The target is trans-feruloyl-CoA synthase FCS1 from Pseudomonadota.

Target sequence: MVTGGIELIFGLHRDSLGTAVLLGMGGVTAELFKDTTTKLLPASAPLSHEEALTMLQSRKTWPLLDGYRGQPRADVDATVSALAALSRMAAQLGERLIEAEINPVFVLRAGESVLAADGVAVIGPL

Starting nanobody, numbered sequentially along the chain: DVQLVESGGGLVQPGGSLRLSCAASGFTDDDYTLGWFRQAPGKEREFIGAINVAINLMFYAVSEWGRFTISRDNSKNTLYLQMNSLRPEDTAVYYCAASFGLFAVDAEQYDYWGQGTLVTVSS

In silico complex, binder last:
Amino acid sequence: MVTGGIELIFGLHRDSLGTAVLLGMGGVTAELFKDTTTKLLPASAPLSHEEALTMLQSRKTWPLLDGYRGQPRADVDATVSALAALSRMAAQLGERLIEAEINPVFVLRAGESVLAADGVAVIGPL
Amino acid sequence: DVQLVESGGGLVQPGGSLRLSCAASGFTDDDYTLGWFRQAPGKEREFIGAINVAINLMFYAVSEWGRFTISRDNSKNTLYLQMNSLRPEDTAVYYCAASFGLFAVDAEQYDYWGQGTLVTVSS
């Protein structure tokens, strides 16, 4: 069992405006703070590393990842890379993608990467 | 030499359930997609859903979303298709297929196919 990691939720949702990437905090943190954000991907372009980092840093609970009260820092680099990779999947699937969710994504200590639970995506008609 | 062998087809009543299996072998790594297709008489093969093995991401055609569930037993490298609330229009030959392309949803993207297993939904 993975314990002591910070839980995140990654999501994708497509509507008439395009594809949105959702980033939220999971677990006990989600119950306490309801800390989520969404970013619309312009012209089906995936997130850059910097854009993904900005999404993560804008979370109300970002300090938990950044070593709150002297706790070890989470693996922010791996988290950012995973979020950017999800946005690249969205770009590849394009209009076929209706929605996707990975919940939870466990963020381990710096250098220890992330662990994702089973993800699910729904693909629309061609 | 990739091999895919489907099993579990048969006759089932409307409203019933059936679980199909696909035993997969011959892969050298996890960089592949395993999928389920079906083909009713006189129709083209229809995508049902698949799993990207490397990242354990399952993806489904929206038309069957909610009734059909894909899962995999990693220890046996067996892909499952659980079909619930079956209808006569689900009658088809069900195929397991594999692709080295990521997120393959079209039959043309799949390089390896099983022989198929027949599912008949009839009273």
């Amino acid at each position: 069992m993975v314990t002591g990691g910070i839980e995140l939720i990654f999501g994708l949702h497509r509507d008439s405006l395009g594809t949105a990437v959702l980033l939220g905090m999971g677990g006990v943190t989600a119950e306490l703070f309801k800390d989520t954000t969404t970013k619309l991907l312009p012209a089906s372009a995936p997130l850059s590393h910097e854009e993904a980092l900005t999404m993560l840093q804008s979370r109300k609970t970002w300090p938990l990842l950044d070593g709150y009260r002297g706790q070890p820092r989470a693996d922010v680099d791996a988290t950012v890379s995973a979020l950017a990779a999800l946005s690249r999947m969205a770009a590849q699937l394009g209009e076929r993608l209706i929605e996707a969710e990975i919940n939870p994504v466990f963020v381990l200590r710096a250098g220890e990467s992330v662990l994702a639970a089973d993800g699910v995506a729904v693909i629309g008609p061609l | 030499d990739v091999q895919l062998v489907e099993s579990g087809g048969g006759l089932v009543q409307p409203g019933g359930s059936l679980r199909l299996s696909c035993a997969a072998s011959g892969f050298t790594d996890d960089d592949y997609t395993l999928g389920w297709f079906r083909q009713a008489p006189g129709k083209e093969r229809e995508f049902i859903g698949a799993i990207n093995v490397a990242i354990n991401l399952m993806f489904y055609a929206v038309s069957e979303w909610g009734r059909f569930t894909i899962s995999r037993d990693n220890s046996k490298n067996t892909l499952y298709l659980q079909m619930n609330s079956l209808r006569p229009e689900d009658t088809a030959v069900y195929y397991c297929a594999a692709s080295f392309g990521l997120f393959a949803v079209d039959a043309e993207q799949y390089d390896y196919w099983g022989q198929g297993t027949l599912v008949t939904v009839s009273s």

Every structure and outcome here comes from a model's prediction, not from an experiment.

What do L57G and F59I in the nanobody do to complex formation? They are predicted to disfavour it. In the binder's CDR2, Leu57 rests against the target's Met89, Gly119 and Val120, and Phe59 against Ala121 and Ile123. The variant cannot be placed reliably on the target. Lost hydrophobic bulk is a likely cause, though neither mutation can be blamed alone. The starting design remains the template, the best design so far and the base for the next variant.

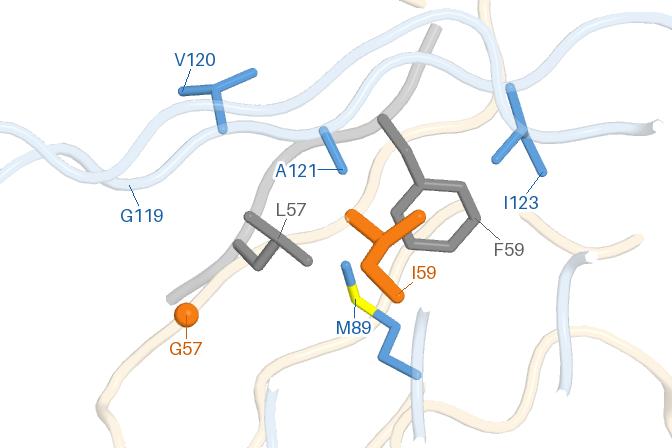
L57G and F59I near target Met89, Gly119, Val120, Ala121 and Ile123, with old side chains gray, new ones orange and target residues blue. These views use one predicted model apiece and draw its polar contacts as dashes; the text counts only contacts that most of the models share.

Is the D106L variant affinity-enhancing, affinity-reducing or neutral? Affinity-reducing, by prediction. Asp106 in CDR3 forms a salt bridge with the target's Arg96. Leucine has no charge to offer that arginine, and no dependable binding arrangement emerges, which suggests that the ion pair helps anchor the loop. The template keeps Asp106.

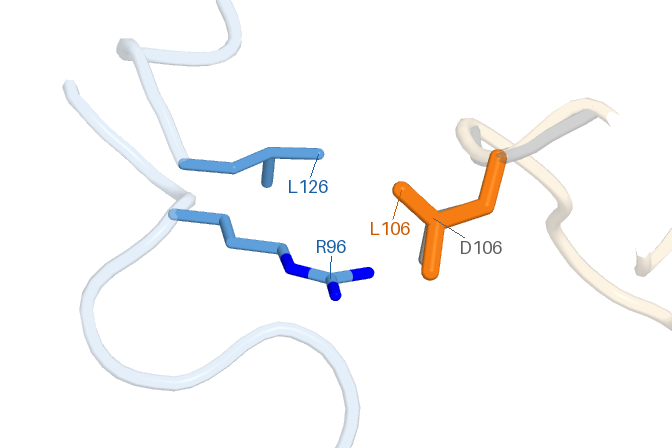
D106L laid onto the template's pose, beside target Arg96 and Leu126.

Tighter or looser binding after L102W and F103Y? Tighter, as modelled. Binder Leu102 hydrogen-bonds through its backbone to the target's Gln92, whereas Trp102 lies against Ala85, Leu86 and Met89 on a target helix. Tyr103 retains phenylalanine's contacts with target Met89 and Leu93, and also touches and hydrogen-bonds to Gln92. Broader coverage of the helix may explain the gain, but the two contributions cannot be separated.

CDR2 adjusts too. Its Ile55 gains a backbone hydrogen bond with target Ala116, Asn56 loses its bonds to target Asp118 and Gly119, and Phe59 replaces Leu57 against Met89. Both mutations enter the template.

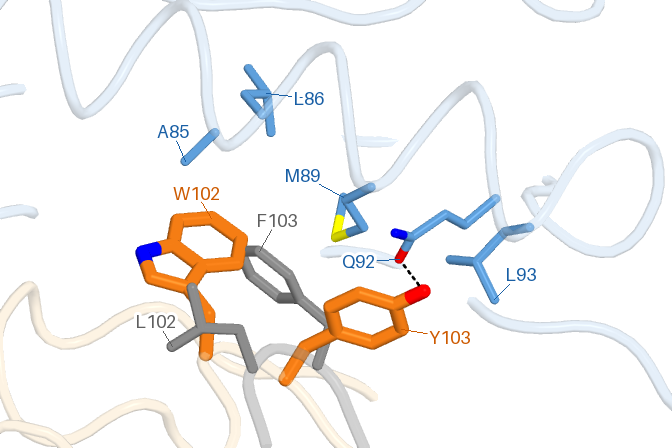
L102W and F103Y near target Ala85, Leu86, Met89, Gln92 and Leu93, with the old binder laid onto the new pose.

How does binding shift, if at all, with L57D and V105I? Predicted binding shifts sharply downward. The template's Leu57 now contacts target Ile102, Gly119 and Val120, while Val105 in CDR3 touches target Ile123. The variant has no trustworthy placement and is dropped. Burying aspartate among nonpolar groups is costly, making it the likelier culprit, although the larger isoleucine could contribute.

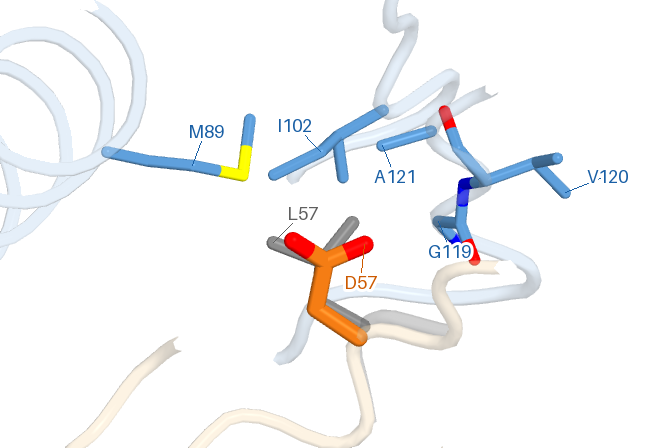
L57D among target Met89, Ile102, Gly119, Val120 and Ala121.

Should F59G with V105L be considered a gain-of-binding variant? No, it is predicted to lose binding heavily. Binder Phe59 spans the target's Met89, Ala121 and Ile123, with Val105 also leaning on Ile123. Glycine removes the ring and makes the backbone more flexible, while leucine changes the shape of the nearby side chain. Either could disturb this hydrophobic cluster, and the model settles on no clear complex. The template stands.

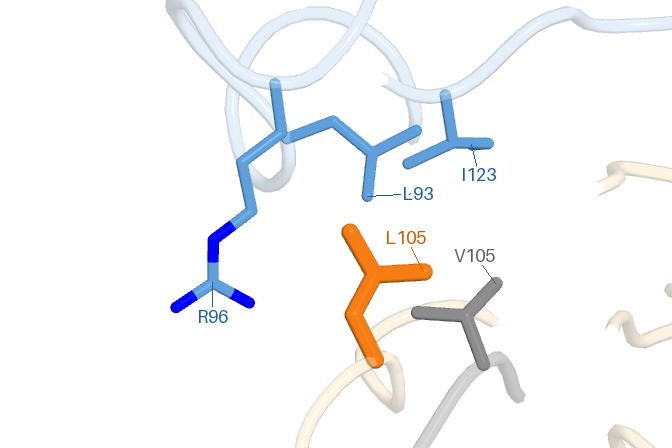
V105L beside target Leu93, Arg96 and Ile123.

What effect do W102M and Y103K have on complex formation? It is predicted to be strongly disfavoured. The pair removes both aromatic rings that these binder positions lay along the target helix, between Ala85 and Leu93, as well as the tyrosine's hydrogen bond to Gln92. New contacts cannot be assigned with confidence. Flexible chains, one of them charged, probably cover this largely nonpolar surface poorly. Neither mutation is kept.

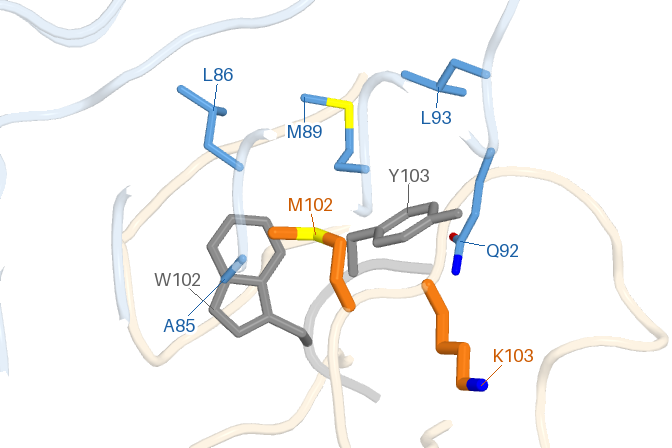
W102M and Y103K with target Ala85, Leu86, Met89, Gln92 and Leu93.

Does M58I with Y103M class as affinity-enhancing, affinity-reducing or neutral? It is computed to be strongly affinity-reducing. Binder Met58 makes backbone hydrogen bonds with Gly119 and Ala121 on a target strand. Isoleucine could make these in principle, but its branch close to the backbone might crowd the pairing. Meanwhile, Met103 lacks the ring and hydroxyl that tyrosine presents to the helix. Without a reliable structure the cause stays open, and the template is unchanged.

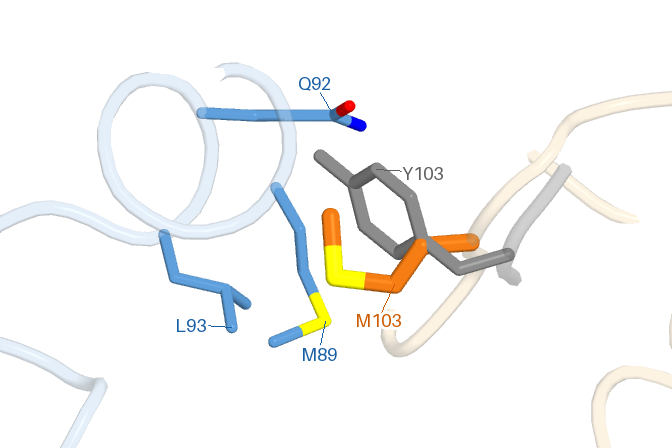
Y103M near target Met89, Gln92 and Leu93.

Is binding tighter or looser with F59A and V105P? Much looser, the model predicts. Both original binder residues touch target Ile123, and Phe59 also reaches Met89 and Ala121. Alanine is probably too short to fill that space, and proline may bend CDR3 out of position. The variant finds no convincing fit and is set aside.

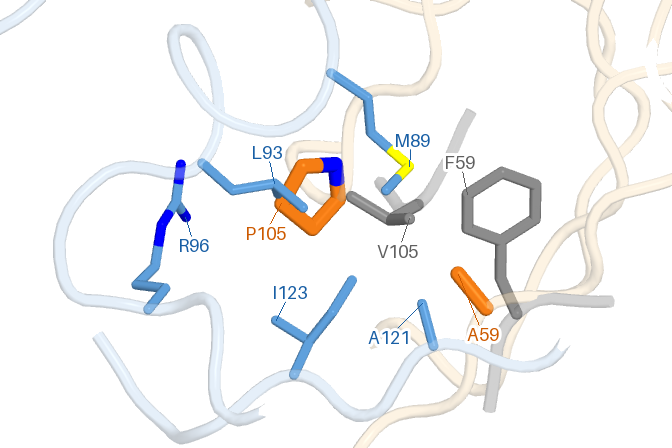
F59A and V105P with target Met89, Leu93, Arg96, Ala121 and Ile123.

Which way, if any, does L57K move binding? Far downward, in the prediction. The contacts of binder Leu57 with target Ile102, Gly119 and Val120 give way to an uncertain complex. Because this mutation comes alone, it shows that position 57 is sensitive in its own right. Lysine's charged tip presumably suits this nonpolar site poorly, as aspartate's charge may. The template stays as it is.

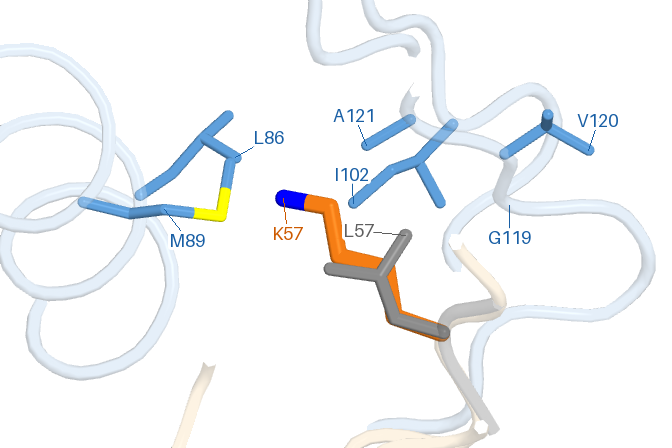
L57K laid onto the template's pose, among target Leu86, Met89, Ile102, Gly119, Val120 and Ala121.

Do N56F and M58N make a gain-of-binding variant? No, it is expected to lose binding. Binder Asn56 hydrogen-bonds to the backbone of target Ala116, whereas Phe56 pairs backbone to backbone with Gly119. The binder's Ile55 also loses its bond to Ala116. Asn58 preserves methionine's backbone bonds to target Gly119 and Ala121, so the strand pairing survives. The loss may reflect the release of Ala116 or the smaller side chain at 58. Neither mutation is carried forward.

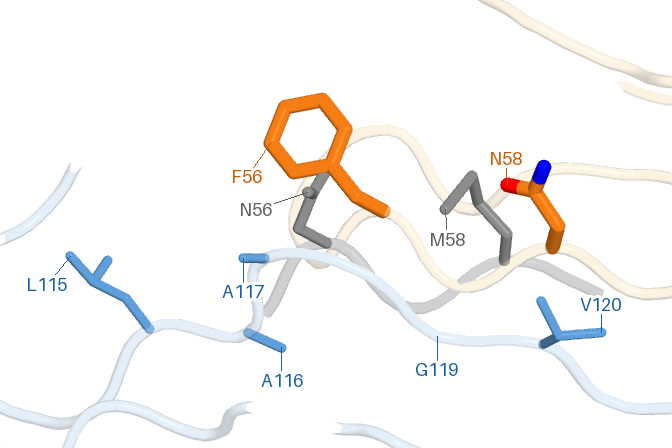
N56F and M58N alongside target Leu115, Ala116, Ala117, Gly119 and Val120.

How do M58V and V105S affect complex formation? They are predicted to disfavour it strongly. Binder Met58 pairs with the backbone of target Gly119 and Ala121, and Val105 sits against target Ile123, but the variant's position is too uncertain to give new contacts. Valine branches near the backbone as isoleucine does, while serine puts a small polar group beside a hydrophobic partner. Either could be responsible, and the template takes neither.

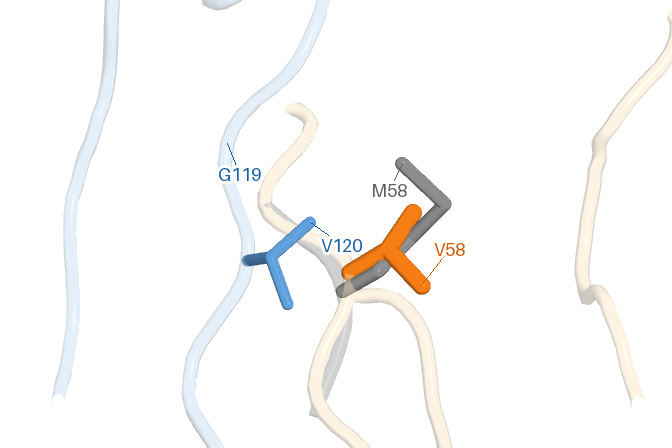
M58V laid onto the template's pose, next to target Gly119 and Val120.

Is L57M affinity-enhancing, affinity-reducing or neutral toward the target? Strongly affinity-enhancing, as computed. Binder Met57 keeps leucine's contacts with target Gly119 and Val120, gives up Ile102, and reaches Met89 and Ala121. Methionine is unbranched like lysine but uncharged, which plausibly lets it settle between the target's helix and strand.

Elsewhere in the binder, framework Phe47 meets target Ile123, and Asn56 touches target Asp118 and regains its backbone bond with Gly119. The gain comes despite Ile55 losing its bond to target Ala116, Trp102 leaving Ala85, and Tyr103 losing its hydrogen bond to Gln92. Met57 joins the template.

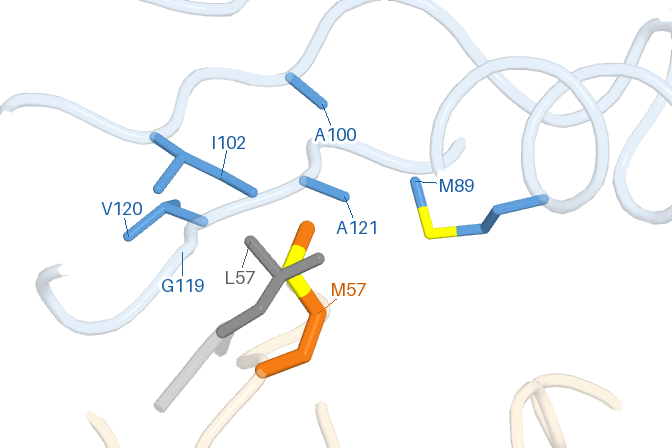
L57M among target Met89, Ala100, Ile102, Gly119, Val120 and Ala121.

Tighter or looser binding after M58R? Neither, really, in the prediction. Binder Arg58 keeps the backbone bonds to target Gly119 and Ala121 and adds a salt bridge with Asp118. However, binder Asn56 loses contact with that aspartate, and Met57 with target Met89. Binder Val62 reaches target Gly124, and Tyr103 trades its packing against Gln92 for a hydrogen bond. These gains and losses may roughly cancel, and the template retains Met58.

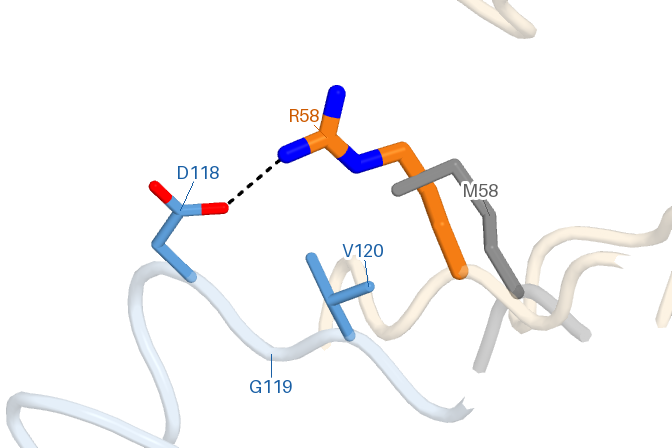
M58R beside target Asp118, Gly119 and Val120.

How does binding shift, if at all, with N56H and M58W? Modelled binding shifts upward. Binder His56 keeps asparagine's contact with target Asp118 and its backbone bond to Gly119, and adds a hydrogen bond to the aspartate. Trp58 preserves the strand pairing while also resting against Asp118 and hydrogen-bonding to it. Binder Met57 loses touch with target Ala121. Both new rings carry an NH group that can donate to a carboxylate, a plausible source of the gain, though neither mutation can be credited alone. Both enter the template.

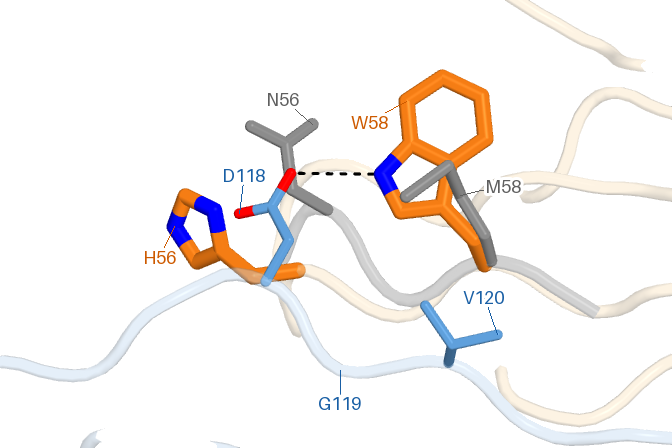
N56H and M58W with target Asp118, Gly119 and Val120.

Should Y103F with D106P count as a gain-of-binding variant? No, it is predicted to lose a great deal of binding. Binder Phe103 touches target Met89, Gln92 and Leu93 just as tyrosine does, but Pro106 merely rests against target Arg96 where aspartate forms a salt bridge. Binder Phe59 also replaces Val105 against Leu93. Given the result for D106L, the missing charge is the likelier cause, perhaps compounded by proline's rigidity. Neither mutation is kept.

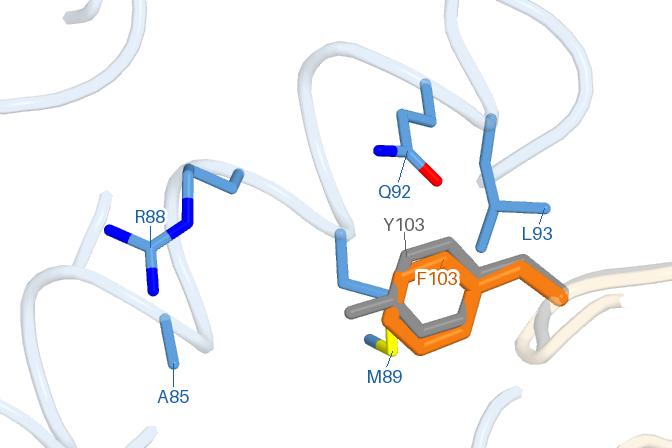
Y103F near target Ala85, Arg88, Met89, Gln92 and Leu93.

The best design overall carries N56H, L57M, M58W, L102W and F103Y. It is predicted to bind far better than the starting nanobody, and its interface is modelled with confidence.

Final sequence: DVQLVESGGGLVQPGGSLRLSCAASGFTDDDYTLGWFRQAPGKEREFIGAINVAIHMWFYAVSEWGRFTISRDNSKNTLYLQMNSLRPEDTAVYYCAASFGWYAVDAEQYDYWGQGTLVTVSS

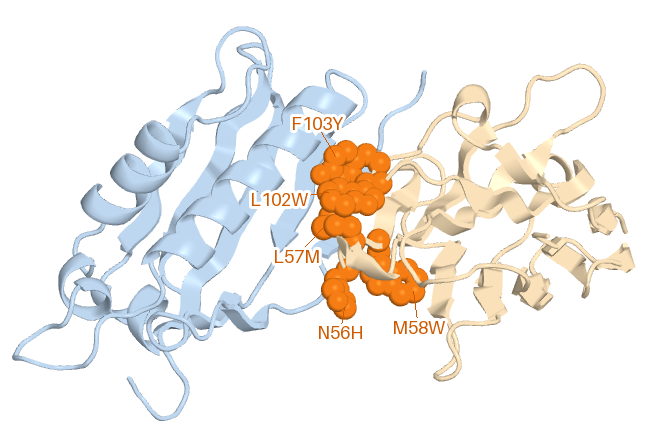
The whole final complex, with the target pale blue, the binder pale orange and the side chains that differ from the start as orange spheres.

The predictions favour a binder that pairs with the target strand from Gly119 to Ile123, here through the backbones of His56, Trp58, Tyr60 and Val62, with framework Phe47 and Trp65 packed alongside. They favour a flexible, uncharged methionine at binder position 57 and a phenylalanine at 59, both reaching target Met89. At 56 and 58, the preferred pair has rings that can hydrogen-bond to target Asp118.

In CDR3, they favour tryptophan and tyrosine together at 102 and 103, although only Tyr103 is seen against the target helix in the final model. Val105 supplies a compact nonpolar group beside target Leu93 and Ile123, and Asp106 a negative charge for target Arg96. The clearest things to avoid are a charge at 57 and loss of the charge at 106. Variants that shrink Phe59, put valine or isoleucine at 58, remove the ring at 103 or replace Val105 also fare poorly in the predictions, though each of those mutations comes paired with another.